The target was a DUF4332 domain-containing protein from Actinomycetota, possibly a single domain of a larger chain.

Target sequence: MPSIEAIEDIGSRHQARLKAADLGSCQNLLTAGATRRGRRVISETVGVAESRVLEWVNKADLMRIRGVSTQYSALLEAVGVDSIRKLRRSRLAQLHQALLDANDSRRNPLVQRLPSHGQIKGWIGQAKRLPQLVK

The site lay mostly on helices, with a short loop and a few hydrophobic side chains set among charges of both signs. The binder was an antibody Fv.

Starting sequences: VH: EVQLVESGGGLVQPGGSLKLSCAASGFTFSLYFMNWVRQAPGKGLEWVARINNPVLGGDTYYADSVKDRFTISRDDSKNTAYLQMNNLKTEDTAVYYCARKEARRFAGFDYWGQGTLVTVSS VL: QTVVTQEPSLTVSPGGTVTLTCGSSTGAISDGESPNWVQQKPGQAPRGLIGSTDERFSGTPARFSGSLLGGKAALTLSGVQPEDEAEYYCLLGSETYGVFGGGTKLTVL

Backbone model:
């Protein structure tokens, strides 16, 4: 999994604090932030609301799916698919159409290249095999 | 331009039923959660119900005060949300507003309708 | 059972600064409760101001800001204008429900 720099919502000051706490990788952030108690500790360490920490952790969690970049995770979250559990239960045609509509409805699109039917099918398949981590 | 227009309010006796509609336009309705919020005369706002978008299965949630009596639903082909209200009580008298919410976590109620009055009186 | 408590009324002079608060009966407001702020002027429908604790909606003036302070949600108005006279509601939510506070009547004198 990539550096936390892949999560654009994390400002440089917060990145520095996360790195100092050994949370500079998406894997470490996800592992430490998987539980509410862990997210509270991160929140106190970094000086941000727990809801912001959960947003970061959810992006890292979705990025466990091969081919889900930070922009694609933001697109999934825009339609409410903010967990592996929700992604694994998604119906392919319905999810594909919702992602198209969400990106097209925005003045500034979340992604430059929309995900293909085959990419989304692969994401759902991976989500069905991955364990749930974020509680 | 985003518009939400409620209809179906009126006068009804206790124990009666009404069905409210919220017609939406100016946005992609199927992407949004829809909510009903009510305001009794001279009182504050009370959240009543939410229905999620179809991607999330259209899951529904209710305030305890209306659970088992009210049913929220949606018809995305008509861009309309509904509130079926059964076994109405005098304390259900209120202006009923619909409000939309983005599906992303932590979003708020950005656009509201003008409301429709429900009066429950013998 | 959750009760959301707001100041019943506050008064502020034009150009002044005021902070409205929103507390939960279940203790300090947690991140999952996602405070929202709603304005309602007399005789009008409600209008969304702020979601996600501090995110202004389109059309919300910059003089409105949201935050978490001391275990409560807060709405701060800096440089209050006469047209800000309204009732302000806090909404706290979870995955399964939402609860409005009782509202704060802001008077601008």
């Amino acid at each position: 999994m990539p550096s936390i720099e892949a999560i654009e919502d994390i400002g440089s000051r917060h990145q520095a604090r996360l790195k100092a706490a050994d949370l500079g990788s998406c894997q470490n952030l996800l592992t430490a932030g998987a539980t509410r108690r862990g997210r509270r500790v991160i929140s106190e360490t970094v000086g941000v609301a727990e809801s912001r920490v959960l947003e970061w952790v959810n992006k890292a969690d979705l990025m466990r799916i091969r081919g889900v970049s930070t922009q694609y995770s933001a697109l999934l979250e825009a339609v409410g698919v903010d967990s592996i559990r929700k992604l694994r239960r998604s119906r392919l045609a319905q999810l594909h159409q919702a992602l198209l509509d969400a990106n097209d409805s925005r003045r500034n699109p979340l992604v430059q290249r929309l995900p293909s039917h085959g990419q989304i099918k692969g994401w759902i398949g991976q989500a069905k095999r991955l364990p749930q981590l974020v509680k | 331009e985003v518009q939400l227009v409620e209809s179906g309010g009126g006068l009804v006796q206790p124990g009666g039923s009404l069905k409210l509609s919220c017609a939406a336009s100016g946005f992609t309705f199927s992407l949004y959660f829809m909510n009903w919020v009510r305001q009794a005369p001279g009182k504050g706002l009370e959240w009543v119900a939410r229905i999620n978008n179809p991607v999330l299965g259209g899951d529904t949630y209710y305030a305890d005060s209306v659970k088992d009596r009210f049913t929220i639903s949606r018809d995305d082909s008509k861009n309309t949300a509904y509130l079926q209200m059964n076994n109405l009580k005098t304390e259900d008298t209120a202006v009923y507003y619909c409000a939309r919410k983005e599906a992303r976590r932590f979003a708020g109620f950005d656009y509201w309708g003008q409301g429709t009055l429900v009066t429950v009186s013998s | 059972q959750t009760v959301v408590t707001q100041e019943p009324s506050l008064t502020v002079s034009p150009g002044g600064t005021v902070t409205l608060t929103c507390g939960s009966s279940t203790g300090a407001i947690s991140d999952g409760e996602s405070p929202n702020w709603v304005q309602q002027k007399p005789g009008q429908a409600p209008r969304g101001l702020i979601g996600s604790t501090d995110e202004r909606f389109s059309g919300t003036p910059a003089r409105f800001s949201g935050s978490l302070l001391g275990g409560k949600a807060a709405l701060t108005l800096s440089g209050v204008q006469p047209e800000d006279e309204a009732e302000y509601y806090c909404l706290l939510g979870s995955e399964t429900y939402g609860v409005f506070g009782g509202g704060t009547k802001l008077t601008v004198l």

All structures and binding outcomes here were computed, and none was measured. Binder residues carry H: for the heavy chain or L: for the light chain, target residues have no prefix, and numbering is sequential along each chain rather than by an antibody scheme.

At the start, H:Thr28 and H:Leu31 of CDR-H1 rested on the helix carrying Asp101. In CDR-H2, H:Asn53 hydrogen-bonded to the backbone of Val79, and H:Leu56 lay on the loop that follows. In CDR-H3, H:Ala103 touched Val79, H:Arg105 formed a salt bridge with Asp82, and H:Phe106 leaned on Glu55.

Design 1 carried H:Leu56Ile, which the model estimated to diminish binding relative to the start. Isoleucine met Gly80, Val81 and Lys86 just as leucine had, but H:Thr28 lost its contact with Asp101. Branching closer to the backbone may have shifted the fit, although the local contacts did not explain the decline. The starting design remained the current lead.

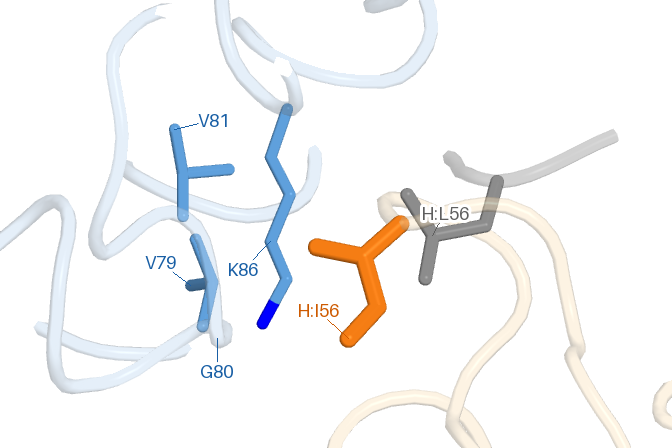
H:Leu56Ile beside Val79, Gly80, Val81 and Lys86, with the old side chain in gray, the new one in orange and target residues in blue. Here and below, any dashes link polar atoms that lie close in one sampled model; the text follows the consensus of the predictions, so the two can differ.

Design 2, H:Thr28Ile, was annotated as an improvement in predicted affinity over the current lead. Both side chains lay against Asp101, where the larger, nonpolar isoleucine may have covered the helix surface better. Elsewhere, H:Phe106 reached Leu54 and L:Asp31 gained a salt bridge with Arg39, suggesting that the whole Fv had settled a little differently. This design became the current lead.

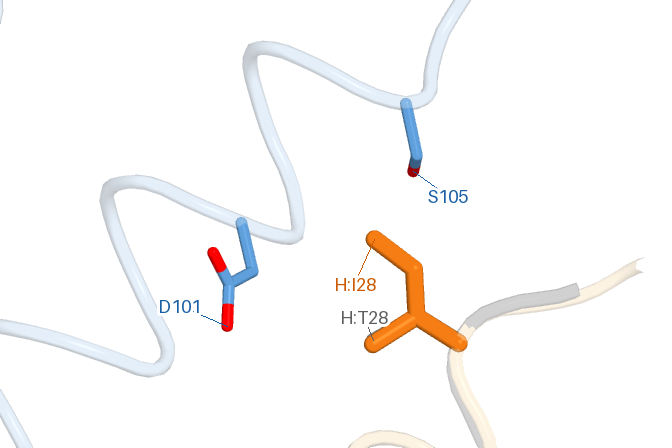
H:Thr28Ile beside Asp101 and Ser105.

Design 3 introduced L:Gly32Asp in CDR-L1, and predicted affinity was maintained at about the level of the current lead. Glycine had made no lasting contact, whereas aspartate formed a salt bridge with Arg36. The cost of desolvating the charges, or of losing glycine's backbone freedom, may have cancelled the benefit. The replacement was not kept.

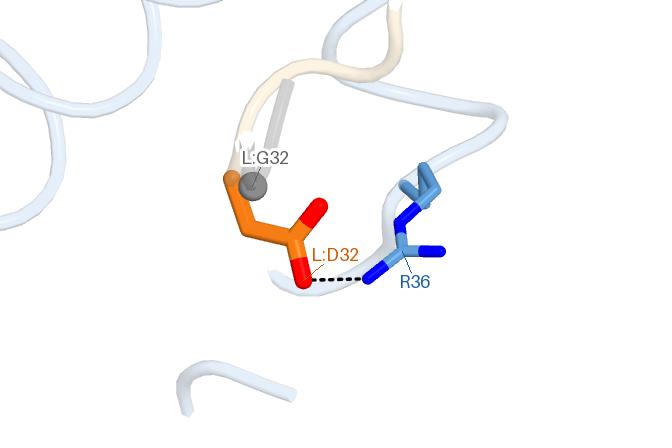
L:Gly32Asp beside Arg36.

Design 4 combined H:Leu56Asn, H:Ala103Pro and L:Pro35Ala, and gave a predicted affinity gain over the current lead. H:Asn56 gave up leucine's contact with Lys86, stayed against Gly80 and added a hydrogen bond to the Val79 backbone, a natural partner for a short amide. H:Pro103 rested on Val79 as alanine had, and its ring may have stiffened CDR-H3. In CDR-L1, neither L:Pro35 nor L:Ala35 engaged the target consistently. Meanwhile, H:Val55 reached Ala98, and H:Arg104 settled against Glu77 while coming near the like charge of Arg52. No single replacement could be credited, and all three were carried forward in the new current lead.

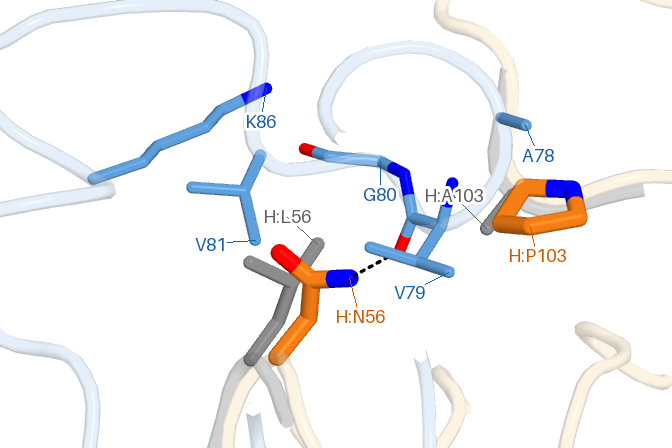
H:Leu56Asn and H:Ala103Pro with Ala78, Val79, Gly80, Val81 and Lys86.

Design 5, the H:Ile28Arg, H:Pro54Ser and H:Pro103Tyr form, was predicted to grip the target far less tightly than the current lead. Beforehand, H:Ile28 had lain on Asp101 and Ser105, H:Pro54 of CDR-H2 had grazed Gln94, and H:Pro103 had sat on Val79. The variant could not be placed reliably on the target, so its contacts were unknown. Tyrosine may have been too bulky beside Val79, but its effect could not be separated from the others.

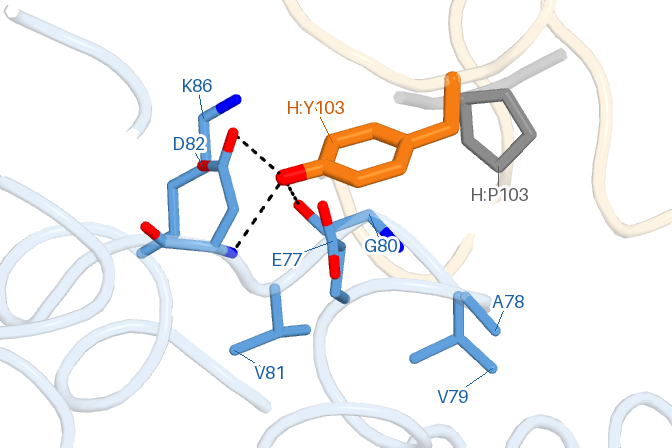
H:Pro103Tyr with the stretch from Glu77 to Asp82, and Lys86.

Design 6 carried H:Asn53Phe, L:Ser30Lys and L:Asp31Glu, which the model estimated to diminish binding sharply against the current lead. H:Phe53 touched Val79 but could not make asparagine's hydrogen bond, and the bond from H:Asn56 to the same backbone also disappeared. In CDR-L1, L:Ser30 had brushed Arg36 and Glu50, while lysine found no stable partner. L:Glu31 kept the salt bridge to Arg39 but lost the one to Arg36. H:Val55 also left Ala98 and H:Phe106 left Leu54. New contacts from H:Pro54 to Gln94 and H:Pro103 to Gly80 apparently did not make up for losses spread over both chains.

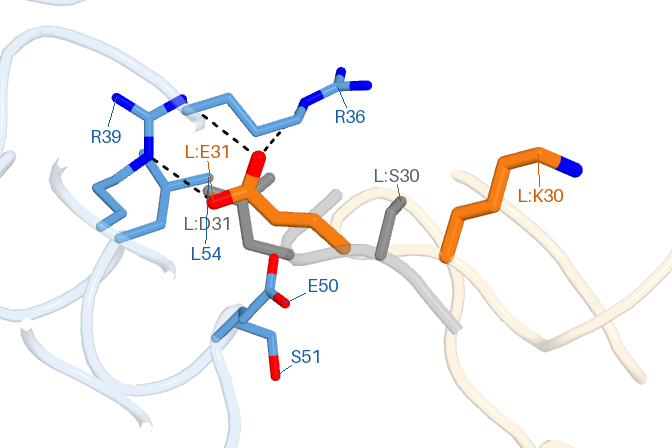
L:Asp31Glu and L:Ser30Lys with Arg36, Arg39, Glu50, Ser51 and Leu54.

Design 7, H:Pro103Leu, was annotated as a steep decline in predicted affinity from the current lead. Leucine touched Ala78 as well as Val79, and H:Val55 gained a contact with Val79, but H:Arg104 came away from Glu77. Covering more surface here did not help, which suggested that proline's compact shape or its hold on the loop backbone mattered more.

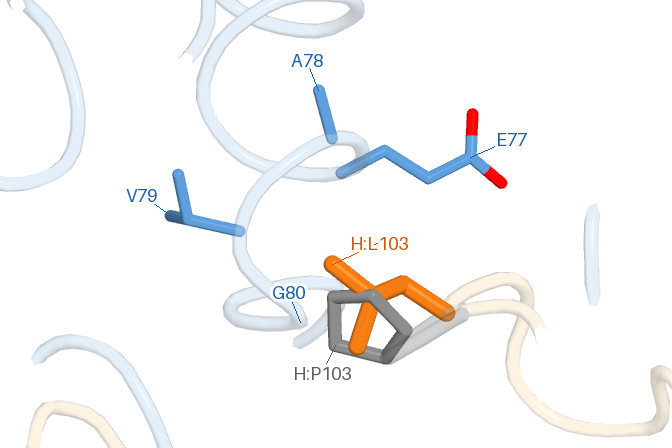
H:Pro103Leu beside Glu77, Ala78, Val79 and Gly80.

Design 8 introduced H:Ile28Arg, H:Pro103Leu and H:Arg105His, and computed affinity decreased greatly with the current lead as reference. H:Arg28 stayed on Asp101 and Ser105 and added a salt bridge to Asp101. H:Leu103 lay on Ala78 instead of Val79. H:His105 exchanged arginine's salt bridge with Asp82, and its like-charge approach to Lys86, for hydrogen bonds to both. Elsewhere, H:Val55 reached Val79 and Val81, and L:Glu95 moved away from Asp82 and paired with Arg85. Several of these changes looked favorable, but H:Leu103 had already been costly alone and may have accounted for the outcome.

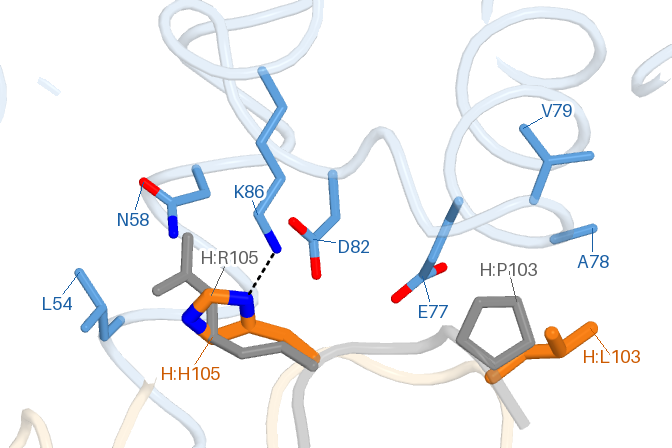
H:Arg105His and H:Pro103Leu with Leu54, Asn58, Glu77, Ala78, Val79, Asp82 and Lys86.

Design 9 combined L:Gly32Ile, L:Thr53His and L:Glu95His, and gave a large predicted affinity loss. In the current lead, L:Gly32 had no regular partner, L:Thr53 of CDR-L2 only skimmed Ser51, and L:Glu95 of CDR-L3 formed a salt bridge with Lys86 while lying near Asp82. No dependable binding arrangement emerged for the variant. Removing the acidic partner of Lys86 and adding bulk at the rim were both plausible causes, and neither was isolated.

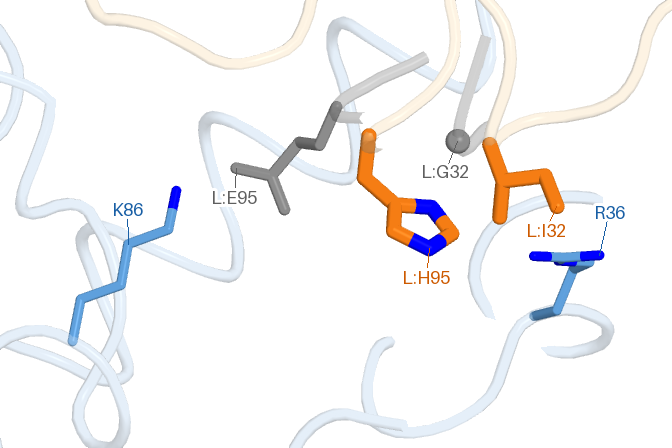
L:Glu95His and L:Gly32Ile with Arg36 and Lys86, the variant superimposed on the earlier design's pose.

Design 10 carried L:Asp31Val, which the model estimated to diminish binding greatly relative to the current lead. Aspartate had bridged both Arg36 and Arg39 and touched Glu50 and Leu54, whereas valine kept only the contact with Glu50. The replacement removed a like-charge approach to Glu50, and those of H:Arg104 to Arg52 and L:Glu95 to Asp82 also vanished. The two salt bridges therefore seemed to be worth much more than that relief.

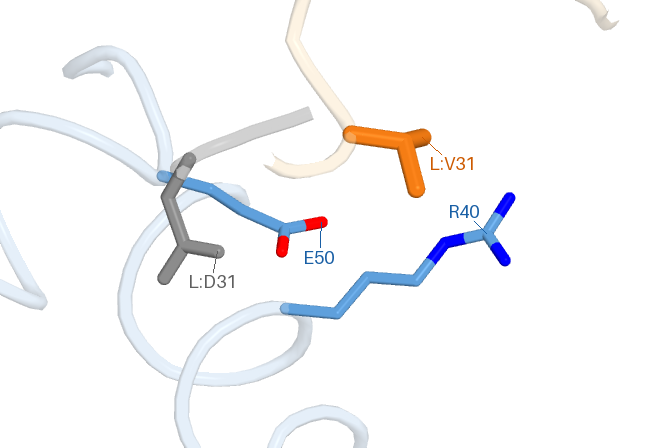
L:Asp31Val with Arg40 and Glu50, the old binder superimposed on the new pose.

Design 11, H:Pro103Asn, was annotated as a large decline in predicted affinity from the current lead. Proline had rested on Val79, but with asparagine the model found no trustworthy placement of the Fv. A polar, more flexible residue probably suited this nonpolar contact poorly, and its modest size suggested that bulk was not the only concern here.

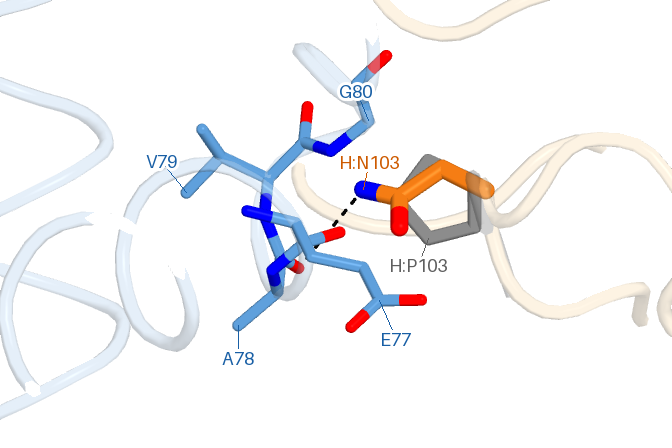
H:Pro103Asn with Glu77, Ala78, Val79 and Gly80.

Design 12 introduced H:Asn56Tyr, H:Arg104Glu and L:Ser30Met, and predicted affinity fell far below that of the current lead. The complex was too uncertain for new contacts to be read. Tyrosine removed the amide that had bonded to the Val79 backbone, and methionine replaced a serine at the edge of the site. H:Arg104 had paired with Glu55 and leaned on Glu77, so a glutamate there may have been repelled by both, despite the nearby Arg52. The share of each replacement remained unknown.

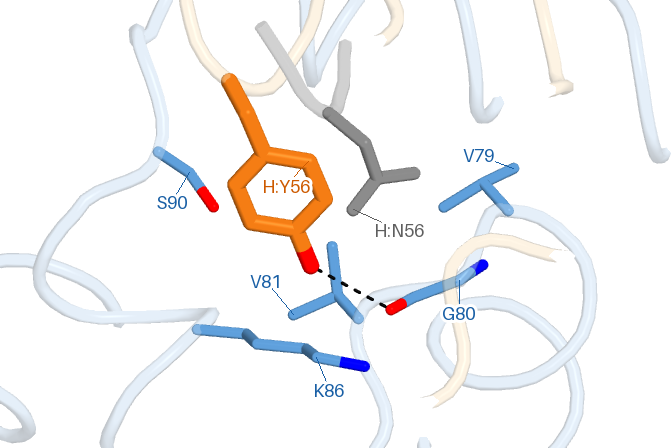
H:Asn56Tyr with Val79, Gly80, Val81, Lys86 and Ser90.

Design 13, the L:Ser30Asn form, was predicted to grip the target about as tightly as the current lead. Like serine, asparagine only brushed Arg36 and Glu50, consistent with a peripheral position that tolerated another small polar residue. Serine was retained.

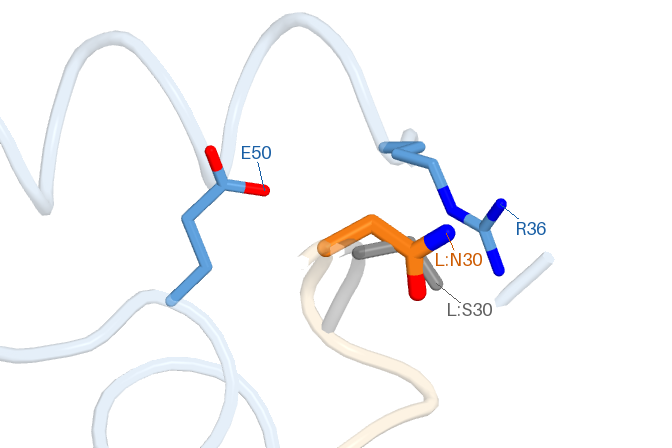
L:Ser30Asn beside Arg36 and Glu50.

Design 14 combined H:Gly58Ser, H:Pro103Thr and L:Ser30Gly, and gave a large predicted affinity loss against the current lead. In CDR-H2, neither H:Gly58 nor H:Ser58 held a target contact. L:Gly30 grazed Glu50 and Ser51, and L:Glu33 gained a backbone hydrogen bond to Ser51. H:Thr103 touched Val79 and Gly80 and hydrogen-bonded to the backbones of Glu77, Ala78 and Gly80. These added contacts did not explain the loss, although it matched every other design that removed H:Pro103.

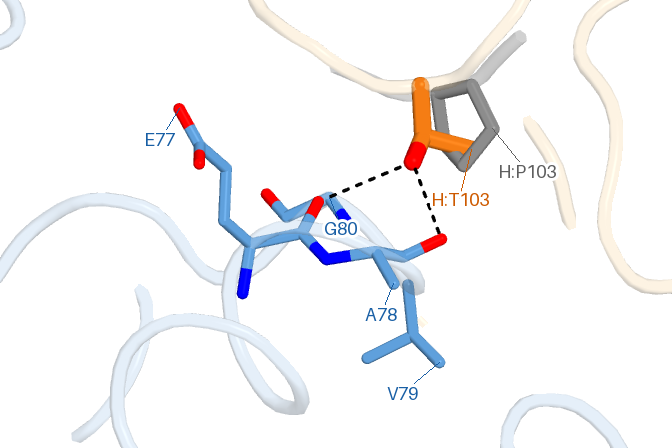
H:Pro103Thr beside Glu77, Ala78, Val79 and Gly80.

Design 4 was the best overall. It carried H:Thr28Ile, H:Leu56Asn, H:Ala103Pro and L:Pro35Ala, had a confidently modelled interface, and was predicted to bind far better than the start.

Final sequences: VH: EVQLVESGGGLVQPGGSLKLSCAASGFIFSLYFMNWVRQAPGKGLEWVARINNPVNGGDTYYADSVKDRFTISRDDSKNTAYLQMNNLKTEDTAVYYCARKEPRRFAGFDYWGQGTLVTVSS VL: QTVVTQEPSLTVSPGGTVTLTCGSSTGAISDGESANWVQQKPGQAPRGLIGSTDERFSGTPARFSGSLLGGKAALTLSGVQPEDEAEYYCLLGSETYGVFGGGTKLTVL

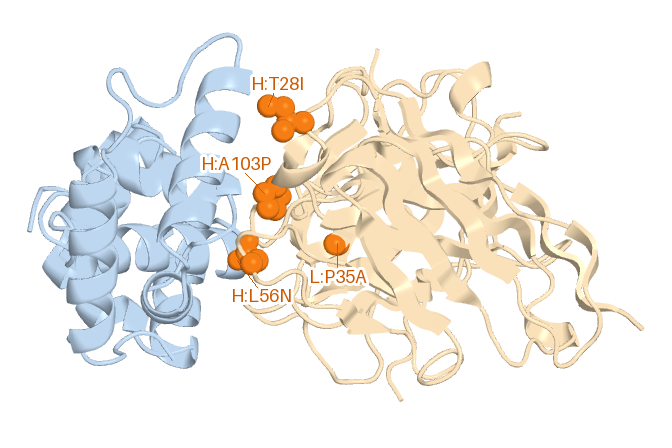
The whole final complex, with the target in pale blue, the binder in pale orange and the side chains that differ from the start as orange spheres.

For this target, the predictions favored a compact fit around Val79, with H:Pro103 against it and the amides of H:Asn53 and H:Asn56 bonded to its backbone. They favored nonpolar cover on the flanking helices: H:Ile28, H:Leu31 and H:Val55 along the face from Leu95 to Ser105, and H:Phe106 over Ser51, Leu54 and Glu55. The best-supported charge was the short acid L:Asp31, paired with Arg36 and Arg39. Salt bridges also joined H:Arg104 to Glu55, H:Arg105 to Asp82, L:Glu55 to Arg52 and L:Glu95 to Lys86, though none was tested alone.

The predictions argued against exchanging H:Pro103 for a larger or polar residue, putting a nonpolar residue in place of L:Asp31, or using isoleucine at H:56. Aromatic rings at H:53 and H:56 and charge reversal at H:104 were suspect too, but appeared only in combinations. Extra salt bridges or hydrogen bonds did not by themselves ensure better predicted binding.